Scientist: The target is bacterial large ribosomal subunit protein uL24: MGMRIKKDDTVKVISGEYKGKIGKVLKTLPKEGKVIIEGVNFTKRHQRPTNQYREGGIIEREAPIYACKVMVVCPNCDKPTRVGHKKLESGEKVRVCKKCGEIIDKV
The starting antibody Fv, numbered sequentially along each chain, is: VH: EVKLEESGGGLVQPGGSMKLSCAASGFTFSEVEMDWVRQSPEKGLEWVAEIDDKEMGYAIHYAESVKGRFTVSRDDSKSSVYLQMNSLRAEDTGIYYCSGRSGYYWGQGTLVTVSA VL: QVVLTQSPGIMSASPGEKVTITCSASSSIRTLYWFQQKPGTSPKLWIYSVSKLASGVPARFRGSGSGTSYSLTISRMEAEDAATYYCQQPSETLSTFGGGTKLEIK

A model of the two together, with the target as the first chain:
Amino acid sequence: MGMRIKKDDTVKVISGEYKGKIGKVLKTLPKEGKVIIEGVNFTKRHQRPTNQYREGGIIEREAPIYACKVMVVCPNCDKPTRVGHKKLESGEKVRVCKKCGEIIDKV
Amino acid sequence: EVKLEESGGGLVQPGGSMKLSCAASGFTFSEVEMDWVRQSPEKGLEWVAEIDDKEMGYAIHYAESVKGRFTVSRDDSKSSVYLQMNSLRAEDTGIYYCSGRSGYYWGQGTLVTVSA
Amino acid sequence: QVVLTQSPGIMSASPGEKVTITCSASSSIRTLYWFQQKPGTSPKLWIYSVSKLASGVPARFRGSGSGTSYSLTISRMEAEDAATYYCQQPSETLSTFGGGTKLEIK
């Protein structure tokens, strides 16, 4: 899996049940090709009693969705975009927005 | 050098129709989202329509003021974007600009005058 | 749809004066562009992503803001800065412009 989508990116779901939803990436799962997006794909899971959650019960959490179903929303132009890459003079590789041409990552 | 050149403007009566064209060069047109933006003394700059690139399925959006009367289209083989304007009104009068790449590219505009 | 309200509509400044133009959004937005336009010419992208200067824009220009409140500042007015400035919210759908601020030289 490449570095197309990173934690804390804003992404838009472009296909499937959640098409049109926009949210922040909470976690990436590179080996599975999946991401967890804030506010998207809630599922129920059993929370066993613990010191922190003494009663336990059923809670809802965001479950993974396939990364191929989402696009990065560019922080510069605010549009869903493909990402390219370029190498800075420092040697660091950064993502660039293919719509506006600007760097997406903090440098 | 990037160039956008609008054409097709002129004088038209209320209720009439007109088709604007924008020819592009100097960039990979099929990878660039294109917009129509108009300008009048009364309203300043006003976004009219957008048509996205091939990867985004040529998704189209219109300003509420033109929805149902205007149709945007593109032909990537001719590096051109078009605006078909029907049921024209006096308030549609203005300079129509072709714009692209999120506002980095602008043409010089073509004047549309809707008047009896 | 987001409404952008620019203030003032028209202003004058003497050479060397600090100029501030504001743009208020009706709801929170993630980014904002500024365009400069001189009579008889098309708009030019001037500031993008709130605070980043487009190529060739003098360093005396500065963009700032977040949420619903944004500004363009010129640290020292020059005659060539006389123009109309428009803010724009460049969202994927329903992009909107402010009403413009005409900046004149005294």
């Amino acid at each position: 899996m490449g570095m197309r989508i990173k934690k804390d990116d804003t992404v838009k779901v472009i296909s499937g049940e959640y098409k049109g939803k926009i949210g922040k990436v909470l976690k990436t799962l590179p080996k599975e090709g999946k991401v967890i997006i804030e506010g998207v794909n809630f599922t129920k899971r059993h929370q066993r009693p613990t010191n922190q959650y003494r009663e336990g019960g059923i809670i809802e959490r965001e479950a993974p969705i396939y990364a191929c179903k989402v696009m990065v929303v560019c922080p510069n132009c605010d549009k869903p975009t493909r990402v390219g890459h370029k190498k800075l003079e420092s040697g660091e590789k950064v993502r660039v927005c293919k719509k506006c041409g600007e760097i997406i990552d903090k440098v | 050098e990037v160039k956008l050149e609008e054409s097709g403007g002129g004088l038209v009566q209320p209720g009439g129709s007109m088709k604007l064209s924008c020819a592009a060069s100097g960039f990979t047109f099929s990878e660039v989202e294109m917009d129509w933006v108009r300008q009048s003394p009364e309203k300043g700059l006003e976004w009219v329509a957008e048509i996205d690139d091939k990867e985004m399925g040529y998704a189209i959006h219109y300003a509420e003021s033109v929805k149902g009367r205007f149709t945007v289209s593109r032909d990537d083989s001719k590096s051109s974007v078009y605006l078909q304007m029907n049921s024209l009104r006096a308030e549609d009068t203005g300079i129509y600009y072709c714009s692209g790449r999120s506002g980095y590219y602008w043409g010089q505009g073509t004047l549309v005058t809707v008047s009896a | 749809q987001v409404v952008l309200t620019q203030s003032p509509g028209i202003m004058s400044a003497s050479p060397g004066e600090k100029v501030t133009i504001t743009c208020s959004a009706s709801s929170s937005i993630r980014t904002l562009y500024w365009f400069q336009q001189k009579p008889g010419t098309s708009p030019k992208l001037w500031i993008y992503s709130v605070s980043k200067l487009a190529s060739g824009v003098p360093a005396r220009f500065r963009g700032s803001g977040s949420g619903t409140s944004y500004s363009l500042t010129i640290s020292r007015m020059e005659a060539e800065d006389a123009a109309t400035y428009y803010c724009q919210q460049p969202s994927e759908t329903l992009s909107t412009f402010g009403g413009g601020t005409k900046l004149e030289i005294k």

Colleague: All structures and all changes in binding here are computed, not measured.

Scientist: Does heavy-chain D52E+S102N with light-chain Y33F+P90D make a weaker binder?

Colleague: Yes, far weaker by prediction. In the template, heavy-chain D52 forms a salt bridge with target K99, while light-chain Y33 and P90 rest against target C77. No reliable pose emerges, so the new contacts are unknown.

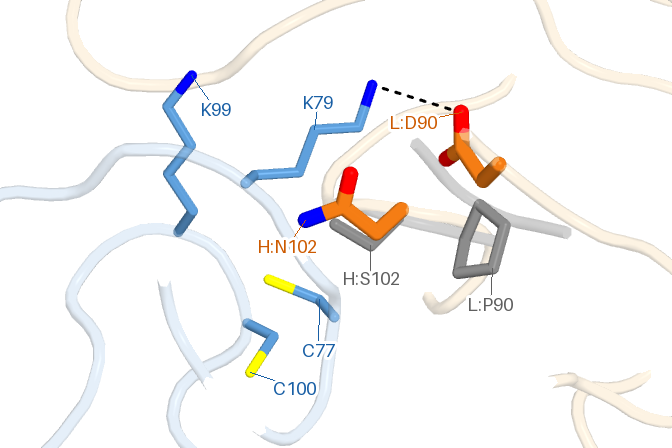
Heavy-chain S102N and light-chain P90D near target C77 and K79, with old side chains gray, new ones orange and target residues blue. Dashes in these pictures mark polar contacts in a single prediction; the text follows the consensus of the predictions, so the two can differ.

Scientist: Is heavy-chain D52E with light-chain T31F+K52L+S91E likely to hurt?

Colleague: Yes, badly, and the predicted pose is uncertain. Light-chain T31 and K52 hydrogen-bond to target N76, which phenylalanine and leucine side chains cannot do, but no edit is isolated.

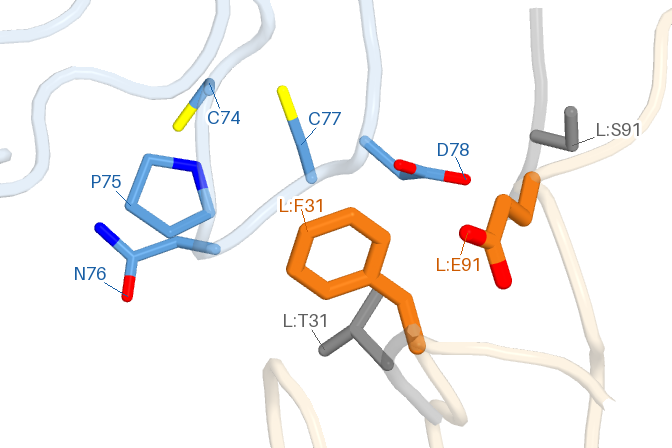
Light-chain T31F+S91E, overlaid on the template's pose, near target N76 and D78.

Scientist: Suppose we introduce heavy-chain S102E with light-chain T31S+Y33K+S91L. What happens?

Colleague: Binding is expected to weaken sharply, with no dependable pose. Both replaced serines only graze the target, while light-chain Y33 covers target N76 and C77, a surface lysine may suit poorly.

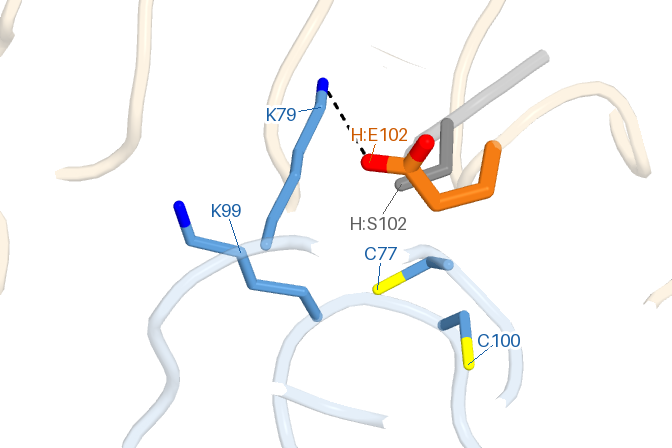
Heavy-chain S102E near target C77, K79, K99 and C100.

Scientist: Say whether heavy-chain S102T+Y104W with light-chain R30W+S91H raises binding.

Colleague: It doesn't; predicted binding drops steeply. Heavy-chain Y104 hydrogen-bonds to target E102, and light-chain R30 pairs with target D78. Tryptophans remove that hydroxyl and that charge, though the pose is too uncertain to assign blame.

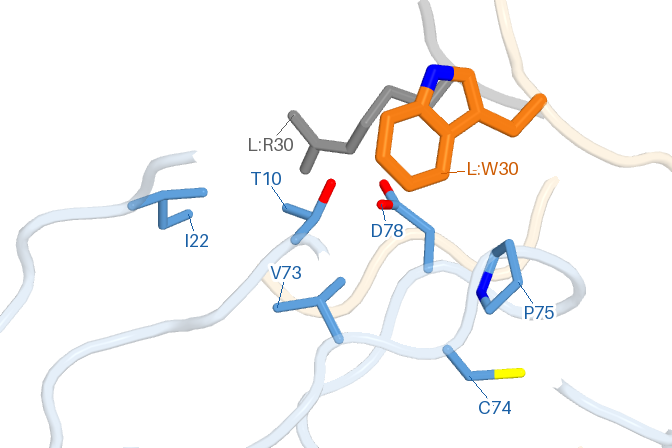
Light-chain R30W near target I22, V73 and D78.

Scientist: After heavy-chain E55D with light-chain R30K+P90L+E92D, how well does it bind?

Colleague: Far less well, by prediction. Heavy-chain E55 pairs with target R82, and light-chain E92 with target K12. Charges survive, but reach changes and leucine adds bulk by target C77. Without a trustworthy pose, the cause stays open.

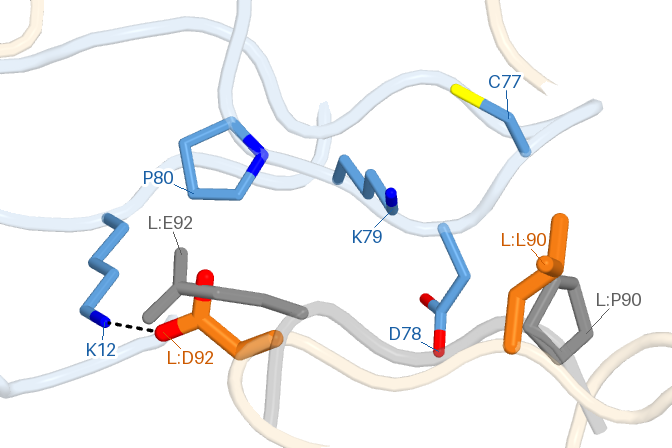
Light-chain E92D+P90L near target K12, C77 and P80.

Scientist: Does light-chain Y48R weaken binding?

Colleague: No, it is predicted to be stronger, and this becomes the template. The framework tyrosine hydrogen-bonds to target E102. Arginine stays against that glutamate, forms a salt bridge with it and hydrogen-bonds to target N76. Complementary charge probably helps, even as light-chain T31 and K52 lose their bonds to target N76.

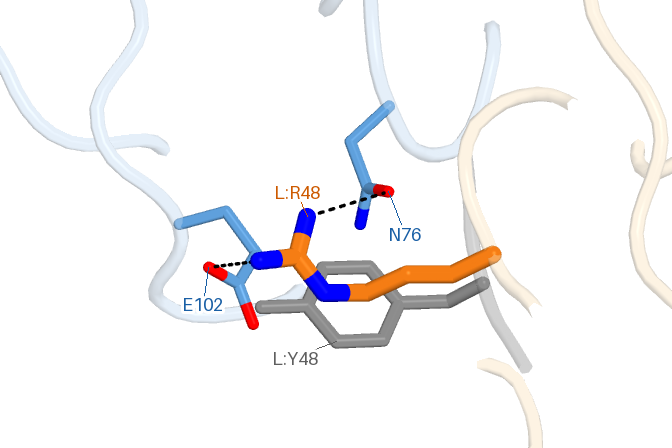
Light-chain Y48R with target N76 and E102.

Scientist: Would light-chain P90I hurt the interaction?

Colleague: Yes, severely, in the prediction. Proline sits against target C77, and isoleucine yields no credible pose. The spot may need proline's compact ring or its hold on the CDR-L3 backbone.

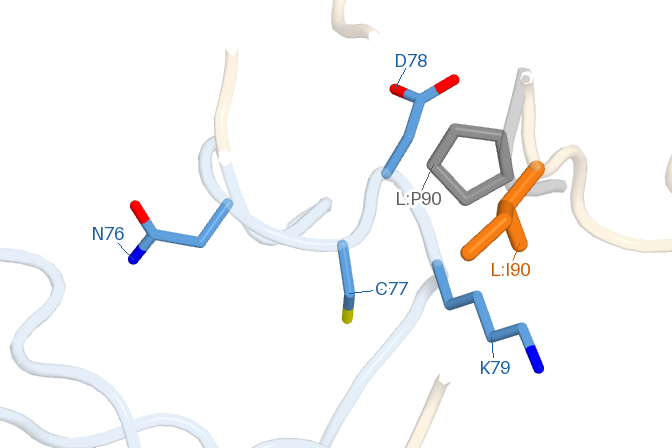
Light-chain P90I near target N76, C77, D78 and K79.

Scientist: What if we introduce heavy-chain Y104Q with light-chain R30H+Y33M+P90A?

Colleague: Modelled binding falls sharply, and no pose is convincing. The design gives up both tyrosine rings beside target N76, the arginine facing target D78 and the proline against target C77. Any could matter.

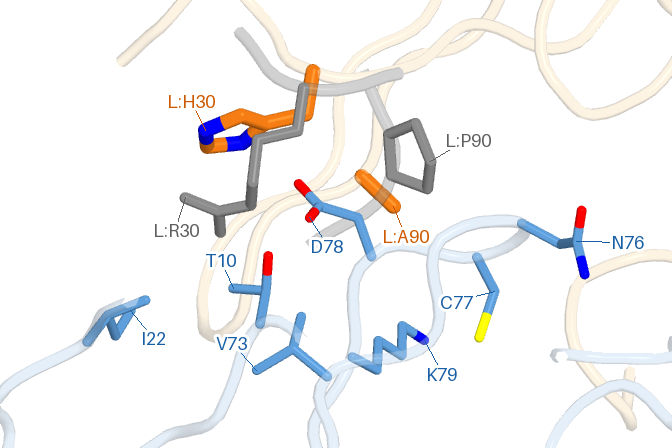
Light-chain R30H+P90A near target I22, C77 and D78.

Scientist: Does heavy-chain R101K+S102R with light-chain Y33F+E92D raise binding?

Colleague: It does, by prediction, and all four edits enter the template. Where serine hardly reaches, heavy-chain R102 lies along target C77, K79, K99 and C100 and hydrogen-bonds to the C77 backbone. Its charge is close to target K79, but nearby binder acids may compensate. Light-chain D92 keeps target K12 and adds a salt bridge to K79. Heavy-chain K101 and light-chain F33 lose hydrogen bonds but keep their packing. The credit can't yet be divided.

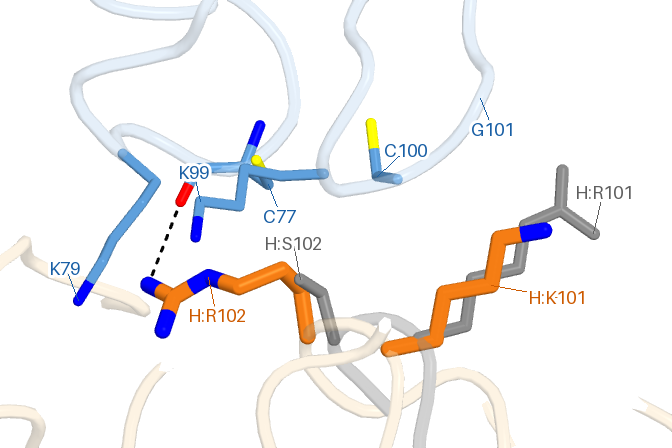
Heavy-chain S102R+R101K with target C77, K79, K99 and C100.

Scientist: After heavy-chain E33K, how does it bind?

Colleague: Much worse, computationally, with no settled pose. This CDR-H1 glutamate forms a salt bridge with target K79, so lysine probably turns attraction into repulsion.

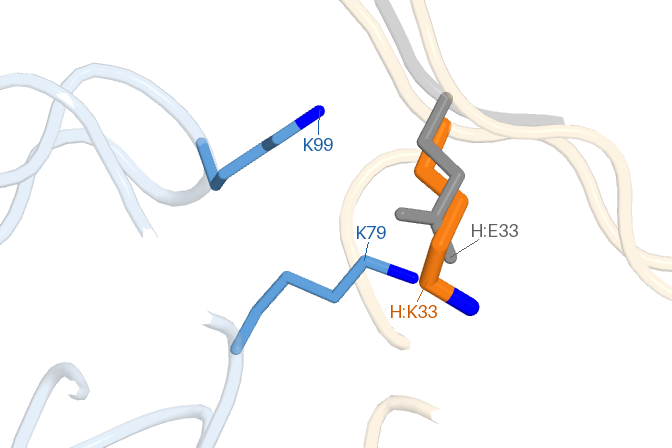
Heavy-chain E33K, overlaid on the template's pose, near target K79 and K99.

Scientist: Is heavy-chain R102N a weaker binder?

Colleague: Yes, far weaker by prediction. Asparagine touches only target K79, losing the backbone bond and the broad packing, and neighbouring salt bridges go too. That suggests arginine's reach in CDR-H3 contributes to the earlier gain.

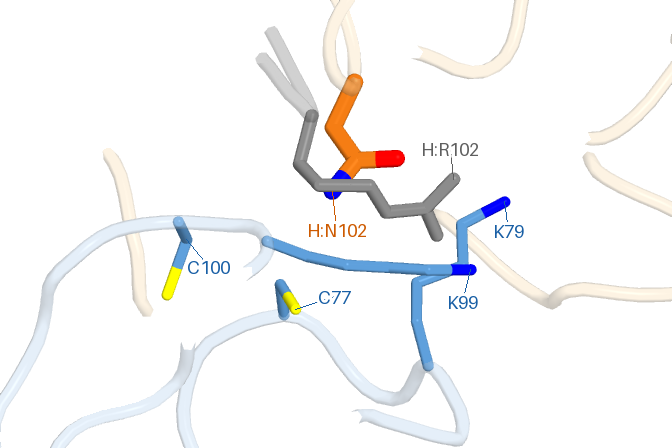
Heavy-chain R102N near target C77, K79, K99 and C100.

Scientist: Is heavy-chain D52F likely to hurt?

Colleague: Yes, the predicted loss is large, and the pose is unresolved. This CDR-H2 aspartate now bridges target K79 and K99, and a bulky, uncharged ring cannot replace those salt bridges.

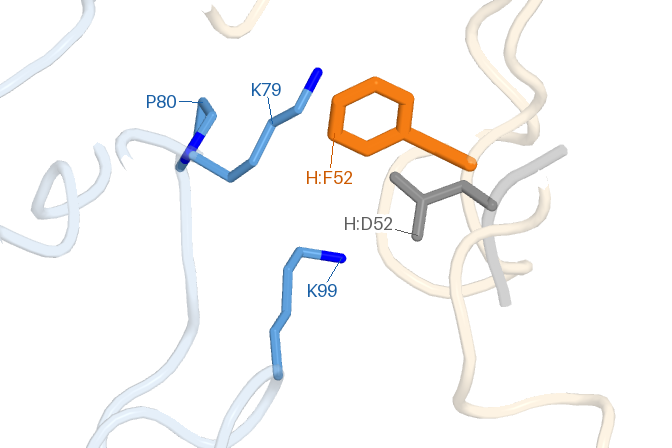
Heavy-chain D52F near target K79, P80 and K99.

Scientist: Suppose it is heavy-chain D52H instead?

Colleague: Binding is again expected to weaken greatly. Histidine hydrogen-bonds to target K99 but forms neither salt bridge, and heavy-chain R102 loses its backbone bond. Polarity alone seems insufficient here.

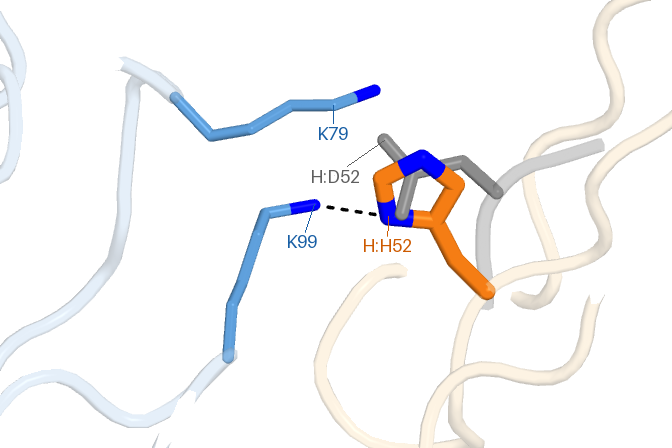
Heavy-chain D52H with target K79 and K99.

Scientist: Say whether light-chain R30S raises binding.

Colleague: It doesn't; it lowers predicted binding a great deal. This CDR-L1 arginine lies against target I22 and pairs with target D78. Serine keeps only a hydrogen bond to D78, so length and charge probably both count.

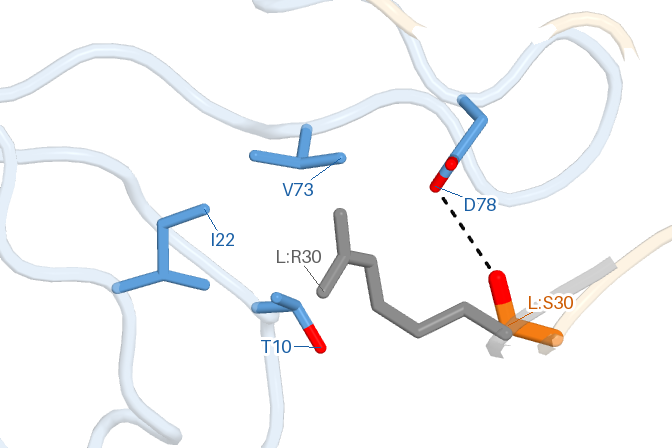
Light-chain R30S near target I22 and D78.

Scientist: How well does it bind after heavy-chain E55A+K101G with light-chain R30Y+R48Y?

Colleague: Far less well in the model, which cannot place it reliably. The edits remove the charges paired with target R82, D78 and E102, plus the side chain touching target C100. Their separate costs are unknown.

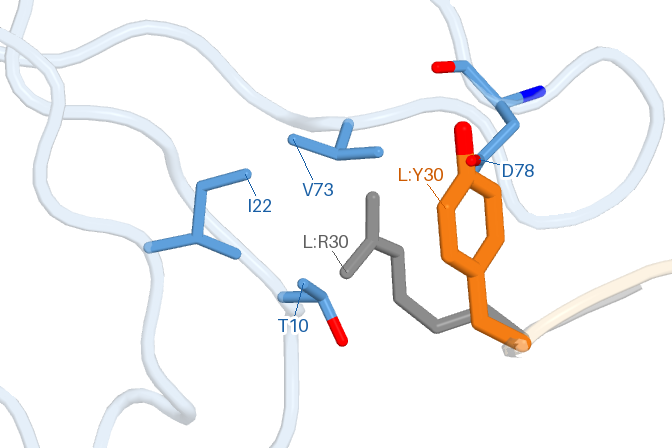
Light-chain R30Y, overlaid on the template's pose, near target I22 and D78.

Scientist: Does light-chain R48Q make it weaker?

Colleague: Yes, it is predicted to be weaker. Glutamine hydrogen-bonds to target N76 and E102 but lacks arginine's salt bridge and packing. Light-chain K52 picks up target E102, apparently without making up the difference.

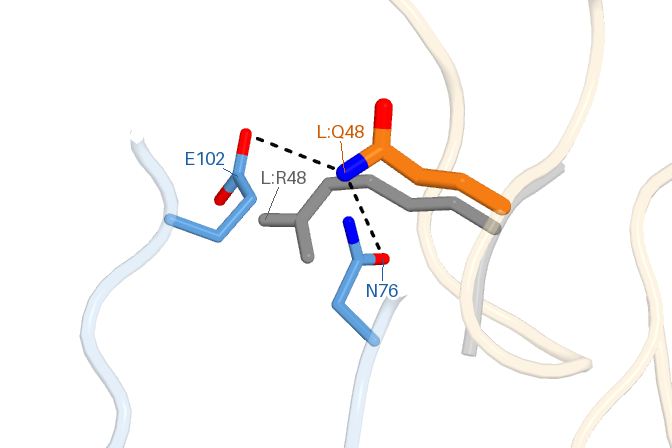
Light-chain R48Q with target N76 and E102.

Scientist: Would light-chain F33T hurt?

Colleague: Yes, it is expected to. Phenylalanine covers target N76 and C77, whereas threonine only brushes N76, and light-chain D92 loses its salt bridge to target K79. The ring probably fills space that threonine cannot.

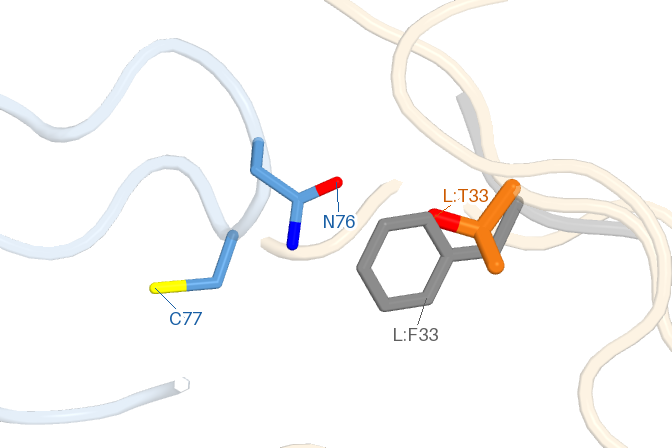
Light-chain F33T near target N76 and C77.

Scientist: What happens with heavy-chain D52T+R102T and light-chain R48L+S49E?

Colleague: Predicted binding weakens. Heavy-chain T52 loses both target lysines, and T102 touches only target C77 and K79. Light-chain L48 meets target E102 without a salt bridge, while E49 gains packing against target P75 and N76. The contacts don't explain why this costs less than some single edits.

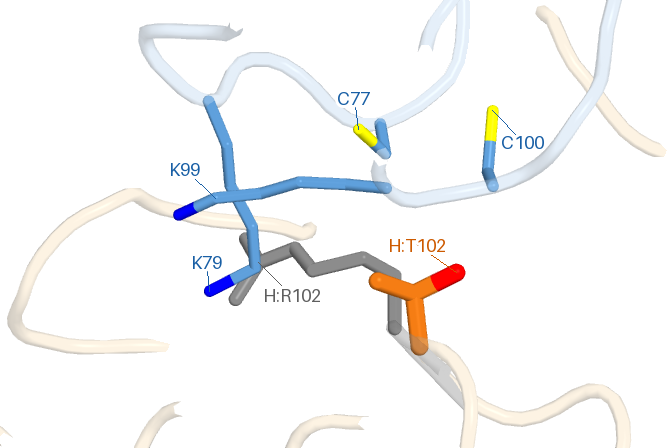
Heavy-chain R102T near target C77, K79, K99 and C100.

Scientist: Which design is best overall?

Colleague: The template carrying heavy-chain R101K+S102R and light-chain Y33F+Y48R+E92D. It is predicted to bind far better than the start, with moderate confidence in its interface: VH: EVKLEESGGGLVQPGGSMKLSCAASGFTFSEVEMDWVRQSPEKGLEWVAEIDDKEMGYAIHYAESVKGRFTVSRDDSKSSVYLQMNSLRAEDTGIYYCSGKRGYYWGQGTLVTVSA VL: QVVLTQSPGIMSASPGEKVTITCSASSSIRTLFWFQQKPGTSPKLWIRSVSKLASGVPARFRGSGSGTSYSLTISRMEAEDAATYYCQQPSDTLSTFGGGTKLEIK

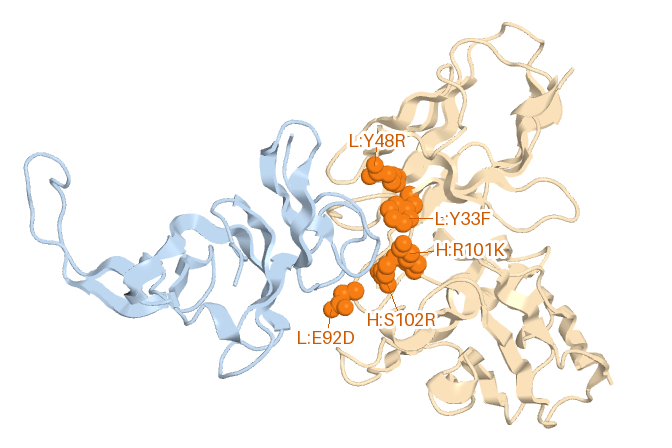
The final complex, with the target pale blue, the binder pale orange and changed side chains as orange spheres.

Scientist: What does this target want from a binder?

Colleague: The predictions favor matched charges around the target's N76 to P80 and K99 to E102 loops. Acids at heavy-chain 33 and 52 hold target K79 and K99. Those at heavy-chain 55 and light-chain 92 meet target R82 and K12, though neither is tested alone. Arginines at light-chain 30 and 48 answer target D78 and E102. Around target C77, the predictions favor a long arginine at heavy-chain 102, an aromatic ring at light-chain 33 and proline at light-chain 90. They disfavor reversing charges, trading salt bridges for plain hydrogen bonds, shrinking the arginines or the ring, and replacing the proline.